Engineer: The target is an Fe2OG dioxygenase domain-containing protein: MKQLIDVFNYHEDFMSIQEANELFEYLMGIKTLTSMLEIDTETGDSFTFNFGKMIFVDKELKEQNRFPKENWGKSLEWSKHIIPLKKRIEQHTNCEFKTCVCIFYPDGNSGVDYHADKIAFGDTSIIPAISLGEERPFKLRENKSRKEIGLFLKHGSLLIMGARCQDDFEHSLPEDASFKQPRISLTFRKVDE

The starting minibinder is: MSEILKGKNFEERLELLKEALALSKDNPELQKEVAKVIVIMLFSGNAKDEDIVNVIEKVKASQ

Predicted complex (target, then binder):
């Protein structure tokens, strides 16, 4: 899997434990993130998913209402708690990220099947992802070969999904009921103007 | 099959899946299949046309 090194870059110690704990506790206090996402249907029924979602956005994007709540969760402007991390990631990657999608997984019964993060609102050639909380297996599958490789996403780690990653691979956070504690993912994303 | 999705943007595709989610409420395993496709839509901003069509057709067949 030599090509994995070329398209994925994993930094298991990107955040100090203290930084990771402080950010995790801050995010765990955000009720809109830790509440399970609900979708209402036109028939008056509702469905509750087994994850929470919100998005941090630049002020102008929030004012434009660019990210409907039913699709992205609540939009919040960057807070003082996440700005230092945002700036560090931007300096590390030499890229600007106007959004950060946050996903709350309450325990191992929460996960997501194989997918690629395609452009919904911007260039996906680089997506930095921070993991916080319970450490969980993460699977990568190359489209052509169907070969799988695992990463164990540590608390405070940074995974950079780089060039061709979303074109040539899919990724998954497998459900596994043996994991009992919450996990939060932060994916920093570009936005097309 | 692709006729169902022809010309539809992300929001229109999501609305079709929400309809399927409502129609499958009395079939928990099928509803879970629909929900998994919705999760992909929401996480990635896209889902494969074949996956969307497949769950919609399963829901139609179950009616």
């Amino acid at each position: 899997m030599k090509q994995l090194i070329d398209v994925f870059n994993y930094h298991e110690d990107f955040m100090s434990i203290q930084e990771a704990n402080e950010l995790f506790e801050y995010l765990m206090g955000i009720k809109t993130l830790t509440s399970m996402l609900e979708i209402d249907t036109e028939t008056g029924d509702s469905f509750t998913f087994n994850f929470g979602k919100m998005i941090f956005v630049d002020k102008e994007l929030k004012e434009q209402n660019r990210f409907p709540k039913e699709n992205w969760g609540k939009s919040l402007e960057w807070s003082k708690h996440i700005i230092p991390l945002k700036k560090r990631i931007e300096q590390h990657t030499n890229c600007e990220f106007k959004t950060c999608v946050c996903i709350f997984y309450p325990d191992g019964n929460s996960g997501v099947d194989y997918h690629a993060d395609k452009i919904a609102f911007g260039d996906t050639s680089i997506i930095p992802a921070i993991s916080l909380g319970e450490e969980r297996p993460f699977k990568l599958r190359e489209n052509k070969s169907r070969k799988e490789i695992g990463l164990f996403l540590k608390h405070g780690s940074l995974l950079i999904m780089g060039a061709r990653c979303q074109d040539d691979f899919e990724h998954s956070l497998p459900e596994d009921a043996s994991f009992k504690q919450p996990r939060i993912s932060l994916t920093f994303r570009k936005v097309d103007e | 099959m692709s006729e169902i999705l022809k010309g539809k943007n992300f929001e229109e595709r999501l609305e079709l899946l929400k309809e399927a989610l409502a129609l499958s409420k009395d079939n928990p395993e099928l509803q879970k299949e629909v929900a998994k496709v919705i999760v992909i839509m929401l996480f990635s901003g896209n889902a494969k046309d074949e996956d969307i069509v497949n769950v919609i057709e399963k829901v139609k067949a179950s009616q």

Where do they meet?

Analyst: Two binder helices lie against a target surface that includes Phe47, Phe49, Phe51, Ile103 and Tyr105, bordered by polar residues such as Asn71, Asp113 and Asp117. All structures and binding outcomes here are computed, not measured.

Engineer: Binder Ile40 rests on target His115, while binder Asn46 has no steady partner. What does I40V+N46T do to binding?

Analyst: Predicted binding is about unchanged, so the starting design remains the current lead. Val40 only grazes target Asp113 and His115, while Thr46 meets target Lys118. The loss and gain may cancel.

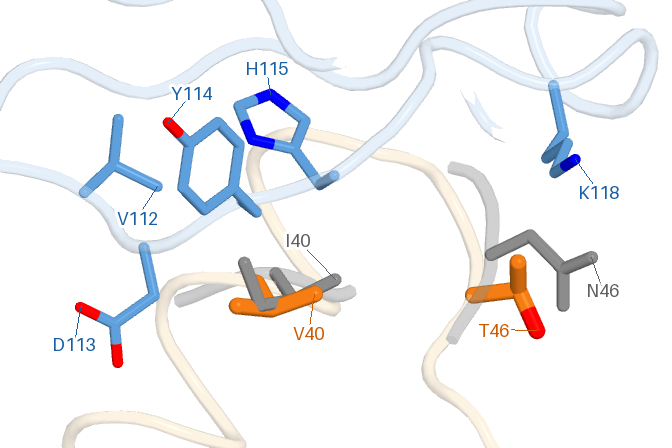
I40V+N46T near target Asp113, His115 and Lys118, with old side chains gray, new ones orange and target residues blue. These views use one predicted model apiece and draw its polar contacts as dashes; the text counts only contacts that most of the models share.

Engineer: Val39, in the second helix, touches target Phe49, Phe51 and Val112. Does V39T make a better binder?

Analyst: Yes, by prediction, and this mutant becomes the current lead. Thr39 keeps only the Phe51 contact, so contacts alone don't explain the gain. Threonine swaps a methyl for a hydroxyl, which may suit a partly exposed spot.

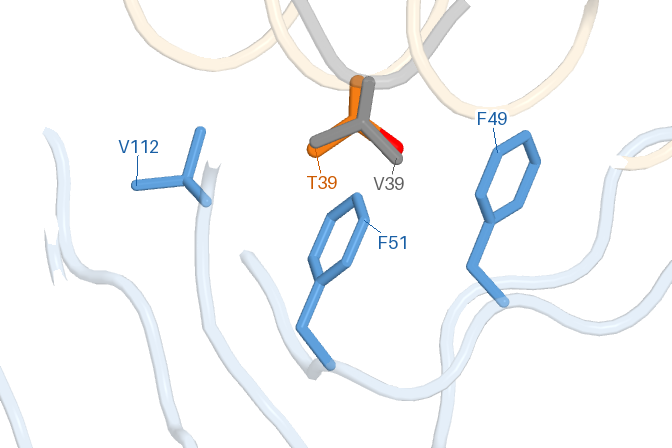
V39T beside target Phe49, Phe51 and Val112.

Engineer: Glu15 has no steady partner. Leu42 touches target Asn71, and its backbone hydrogen-bonds to target Lys53. Is binding gained or reduced with E15I+L42A?

Analyst: Greatly reduced, in the model. Ile15 finds no partner either, and Ala42 keeps the backbone bond but loses Asn71. Although contacts form elsewhere, shortening residue 42 probably leaves a gap. The two mutations aren't separated, however.

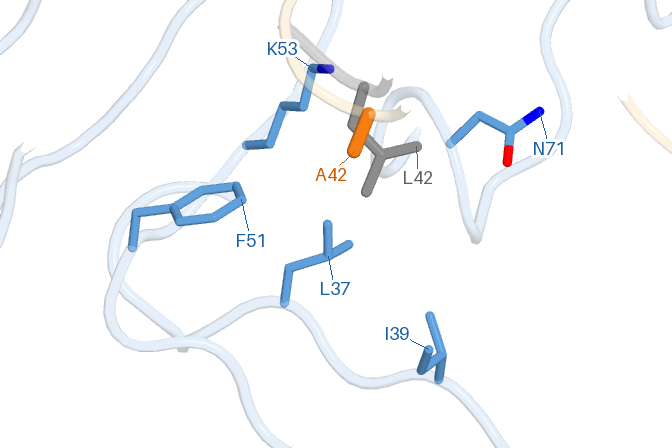
L42A among target Leu37, Phe51, Lys53 and Asn71.

Engineer: Glu11 grazes target Asn71, and Ile40 sits on target His115. Does E11Y+I40L improve on the current lead?

Analyst: No, predicted binding declines. Tyr11 merely brushes target Pro68 and Asn71, and Leu40 shifts to target Asp113. Binder Ser44 and Asn46 lose their contacts with target Asp117 and Lys118, which may account for the decline.

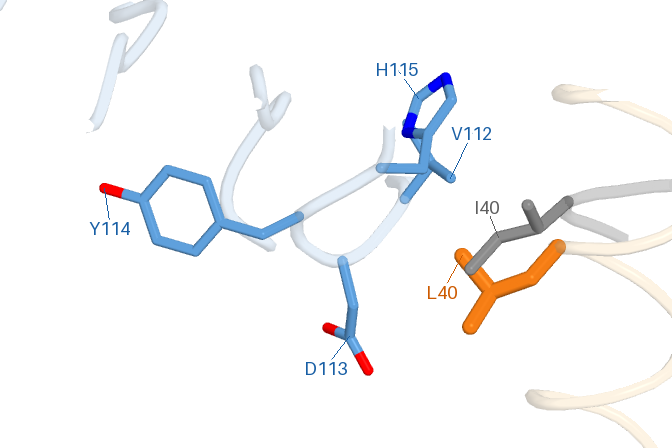
I40L beside target Asp113 and His115.

Engineer: Ala35 touches target Phe47, Ser44 touches Asp117, Gly45 skims Ala120, and Asn46 meets Lys118. Which way would binding move with A35E+S44A+G45F+N46K?

Analyst: Sharply downward, the model suggests, and the binder docks differently. Ala44 lands on target Phe49 and Phe51, Phe45 on Val112 and His115, and Lys46 forms a salt bridge with Glu175. Glu35 sits near target Glu42, a like charge. The added charge and bulk may not fit the original arrangement, but no single mutation can be blamed.

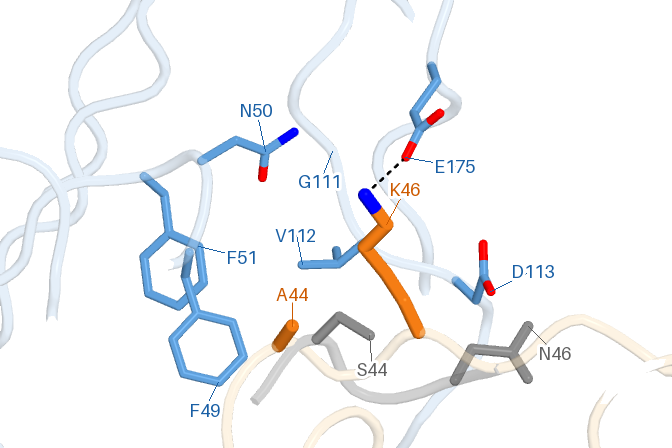
S44A and N46K, with the old binder overlaid on the new pose, near target Phe49, Phe51, Asp113 and Glu175.

Engineer: Thr39 touches target Phe51, and Leu42 contacts target Asn71 and Lys53. Does T39V+L42H leave binding unchanged?

Analyst: No, predicted binding falls steeply. Val39 regains its old partners, while His42 touches target Leu37 and Phe51 and hydrogen-bonds to Lys53 and Asn71. Reversing the earlier gain at 39 probably contributes, and burying a polar ring may cost more than its bonds repay.

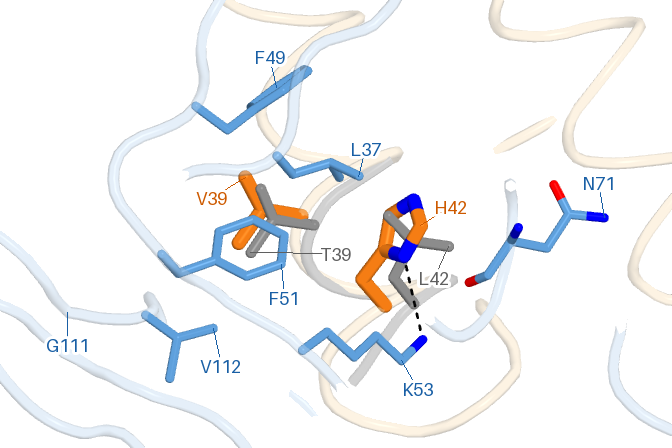
T39V+L42H among target Leu37, Phe49, Phe51, Lys53 and Asn71.

Engineer: Leu14, in the first helix, only brushes target Asn71. What consequence does L14F have?

Analyst: Essentially none for predicted binding, so it isn't kept. The ring reaches target Ile39, Glu70 and Asn71, but this largely polar patch may offer an aromatic little reward.

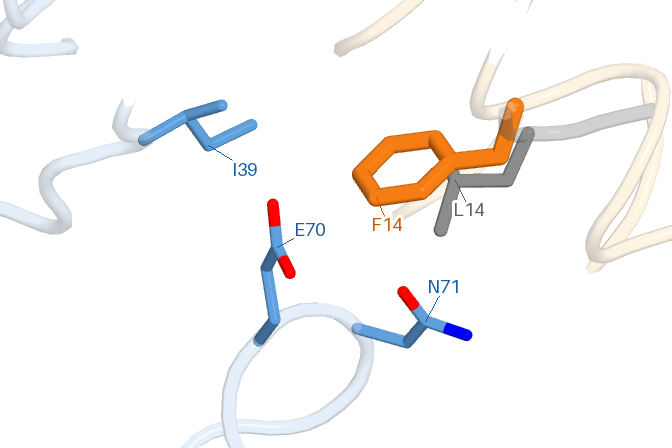
L14F beside target Ile39, Glu70 and Asn71.

Engineer: In the current lead, Phe10 has no steady partner, Glu11 grazes target Asn71, and Lys36 forms a salt bridge with target Asp113. Phe43 nestles against target Phe51, Ile103, Tyr105 and Val112, its backbone bonded to Arg189. Does F10M+E11D+K36R+F43Y make a better binder?

Analyst: Yes, it is predicted to, and all four carry forward. Met10 lies against target Trp72, Ala120 and Phe121, and Asp11 hydrogen-bonds to Asn71 and Trp72. Binder Leu14 and Leu42 also reach Trp72. Tyr43 keeps the same partners, while Arg36 only skims Asp113. Engaging the tryptophan's broad ring and its NH plausibly drives the gain, though no mutation earns individual credit.

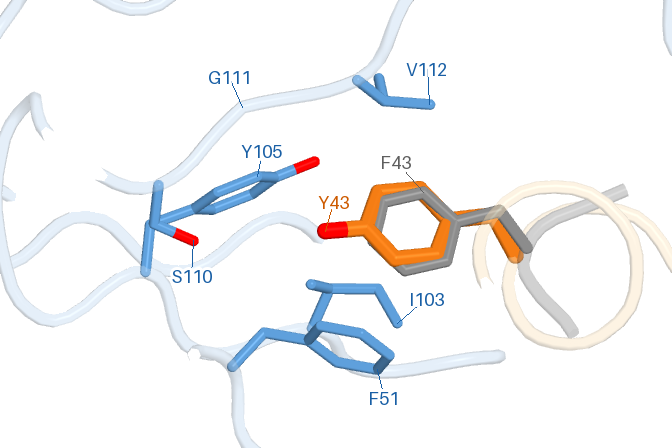
F43Y among target Phe51, Ile103, Tyr105 and Val112.

Engineer: Binder Met41 lightly touches target Trp72. Is binding gained or reduced with M41E?

Analyst: The prediction is a large reduction. Glu41 has no steady partner, and binder Leu14 and Leu42 both lose Trp72. A charge here likely unsettles the hydrophobic cluster around that ring.

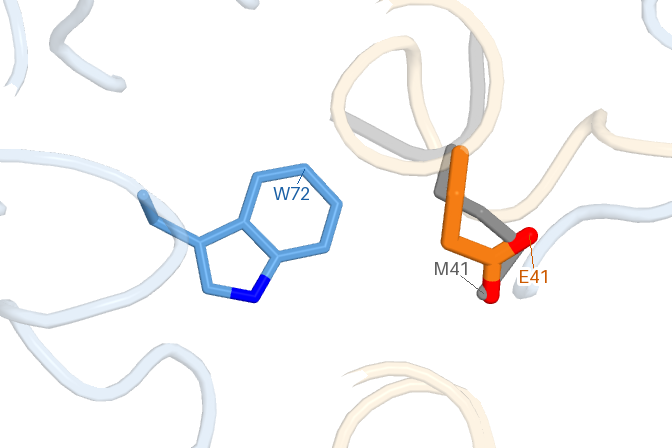
M41E near target Trp72.

Engineer: Lys25 forms a salt bridge with target Asp45, and Leu42 now lies on target Phe51 and Trp72. Does K25Y+L42V improve on the current lead?

Analyst: No, modelled binding is much weaker. Tyr25 loses the bridge and gains nothing. Val42 touches target Phe49, Phe51 and Asn71 but misses Trp72, and binder Leu14 and the Asp11 hydrogen bond lose that ring too. Valine may be too short, though the broken bridge could also matter.

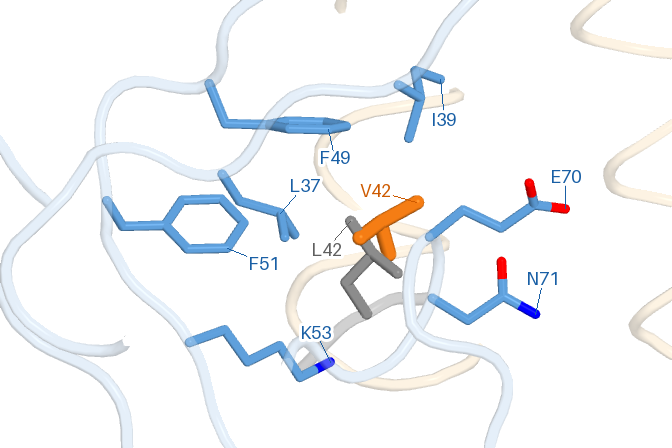
L42V among target Phe49, Phe51, Lys53 and Asn71.

Engineer: Asp11 hydrogen-bonds to target Asn71 and Trp72. Asn46 touches target Lys118 and Ala120 and bonds to the backbone of Ile119. Where would D11M+N46V take binding?

Analyst: Far downward, by prediction. Met11 only grazes target Glu70 and Asn71, and Val46 retains just Lys118. Neither nonpolar side chain replaces the lost hydrogen bonds, which probably explains the drop.

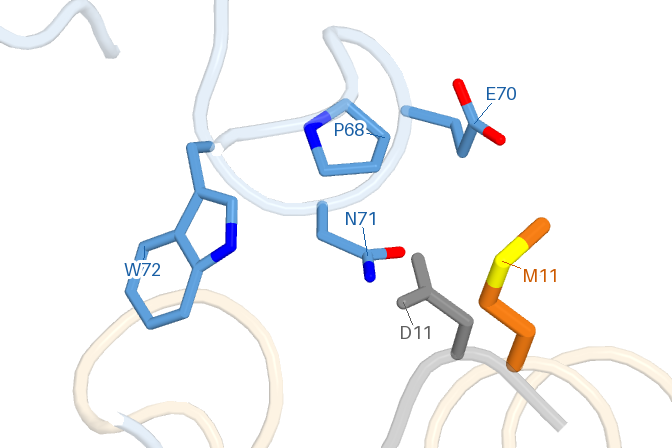
D11M near target Glu70, Asn71 and Trp72.

Engineer: Leu14 now sits against target Asn71 and Trp72. Does L14F leave binding unchanged in this setting?

Analyst: No, expected binding goes down. Phe14 trades both partners for target Ile39. Binder Asp11 loses its bond to target Asn71, and Lys18 its bond to the Glu70 backbone. A ring tolerated earlier seems to disrupt this corner now that it is closely fitted.

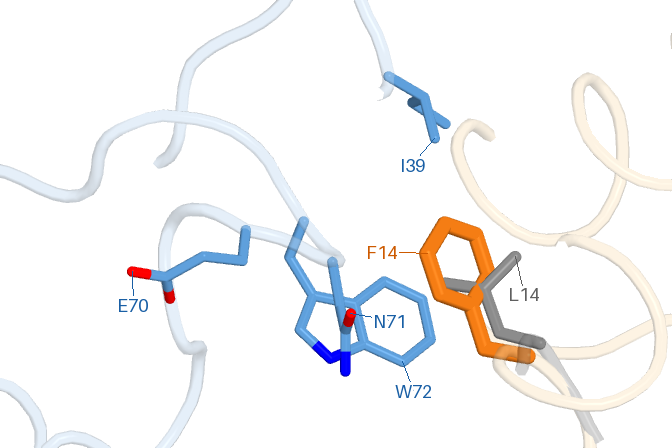
L14F among target Ile39, Glu70, Asn71 and Trp72.

Engineer: Ala22 touches target Thr41, and Leu42 still lies on target Phe51 and Trp72. What does A22G+L42M do to binding?

Analyst: Predicted binding becomes stronger, making this mutant the current lead. Gly22 hardly reaches Thr41, but Met42 keeps its partners and adds packing against target Leu37 and Lys53. Binder Met41 also settles onto Trp72. A long, flexible, nonpolar chain may fill this space better than leucine, alanine, valine or histidine, although each replacement comes with a second mutation.

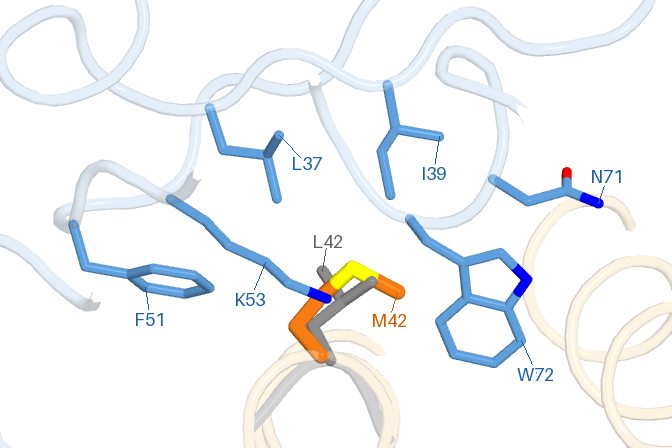
L42M among target Leu37, Phe51, Lys53 and Trp72.

Engineer: Tyr43 sits against target Phe51, Ile103, Tyr105 and Val112, and Ser44 touches target Asp117. Does Y43F+S44A make a better binder?

Analyst: No, it is predicted to be about the same and isn't kept. Both replacements retain their partners, including the backbone bond from 43 to target Arg189. Neither hydroxyl appears essential.

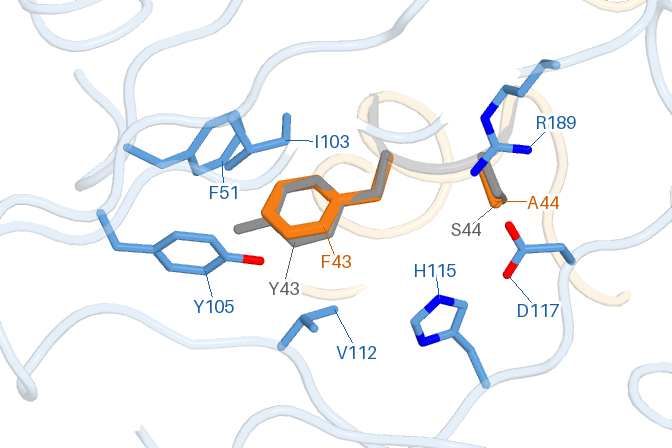
Y43F+S44A near target Phe51, Ile103, Tyr105, Asp117 and Arg189.

Engineer: Glu15 just brushes target Asn71. Is binding gained or reduced with E15D?

Analyst: Neither, in the model, so the current lead stands. Asp15 makes the same glancing contact. Shortening an acid at the interface's edge probably matters little.

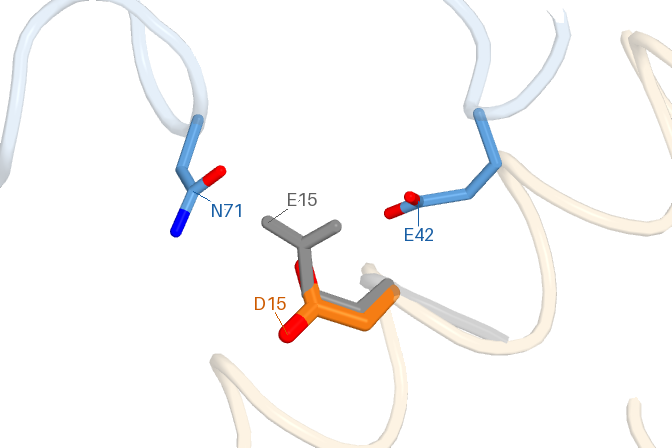
E15D near target Glu42 and Asn71.

Engineer: Which design is best overall?

Analyst: The one carrying F10M+E11D+A22G+K36R+V39T+L42M+F43Y. It is predicted to bind far better than the start, with a confidently modelled interface.

Its sequence is: MSEILKGKNMDERLELLKEALGLSKDNPELQKEVARVITIMMYSGNAKDEDIVNVIEKVKASQ

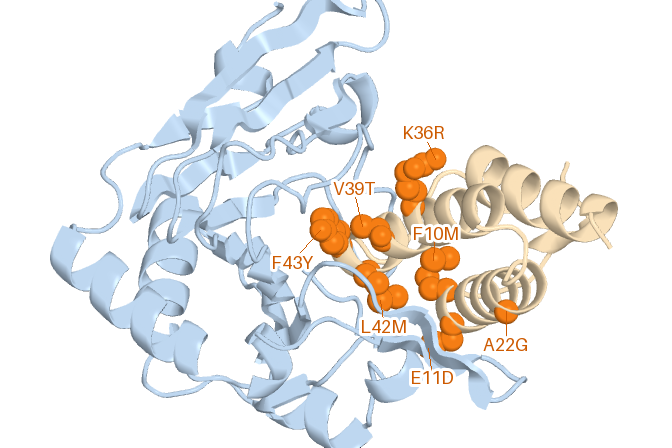
The final complex, with the target pale blue, the binder pale orange and side chains that differ from the start as orange spheres.

Engineer: So what does this target want from a binder?

Analyst: The predictions favor an aromatic ring, tyrosine or phenylalanine, at binder position 43 against target Phe51, Ile103, Tyr105 and Val112. They favor nonpolar side chains around target Trp72, supplied by Met10, Leu14, Met41 and a long Met42, and threonine over valine at 39. The best design also has short hydrogen-bonding residues at 11 and 46, for target Asn71, Trp72 and the Ile119 backbone. Its Lys25, Arg36 and Lys48 pair with target Asp45, Asp113 and Glu170, though these bridges aren't tested singly.

The predictions argue against a charge at 41 and an aromatic at 14 once Trp72 is engaged. Less certainly, since the mutations come in pairs, they disfavor short or polar residues at 42 and nonpolar replacements at 11 and 46 together.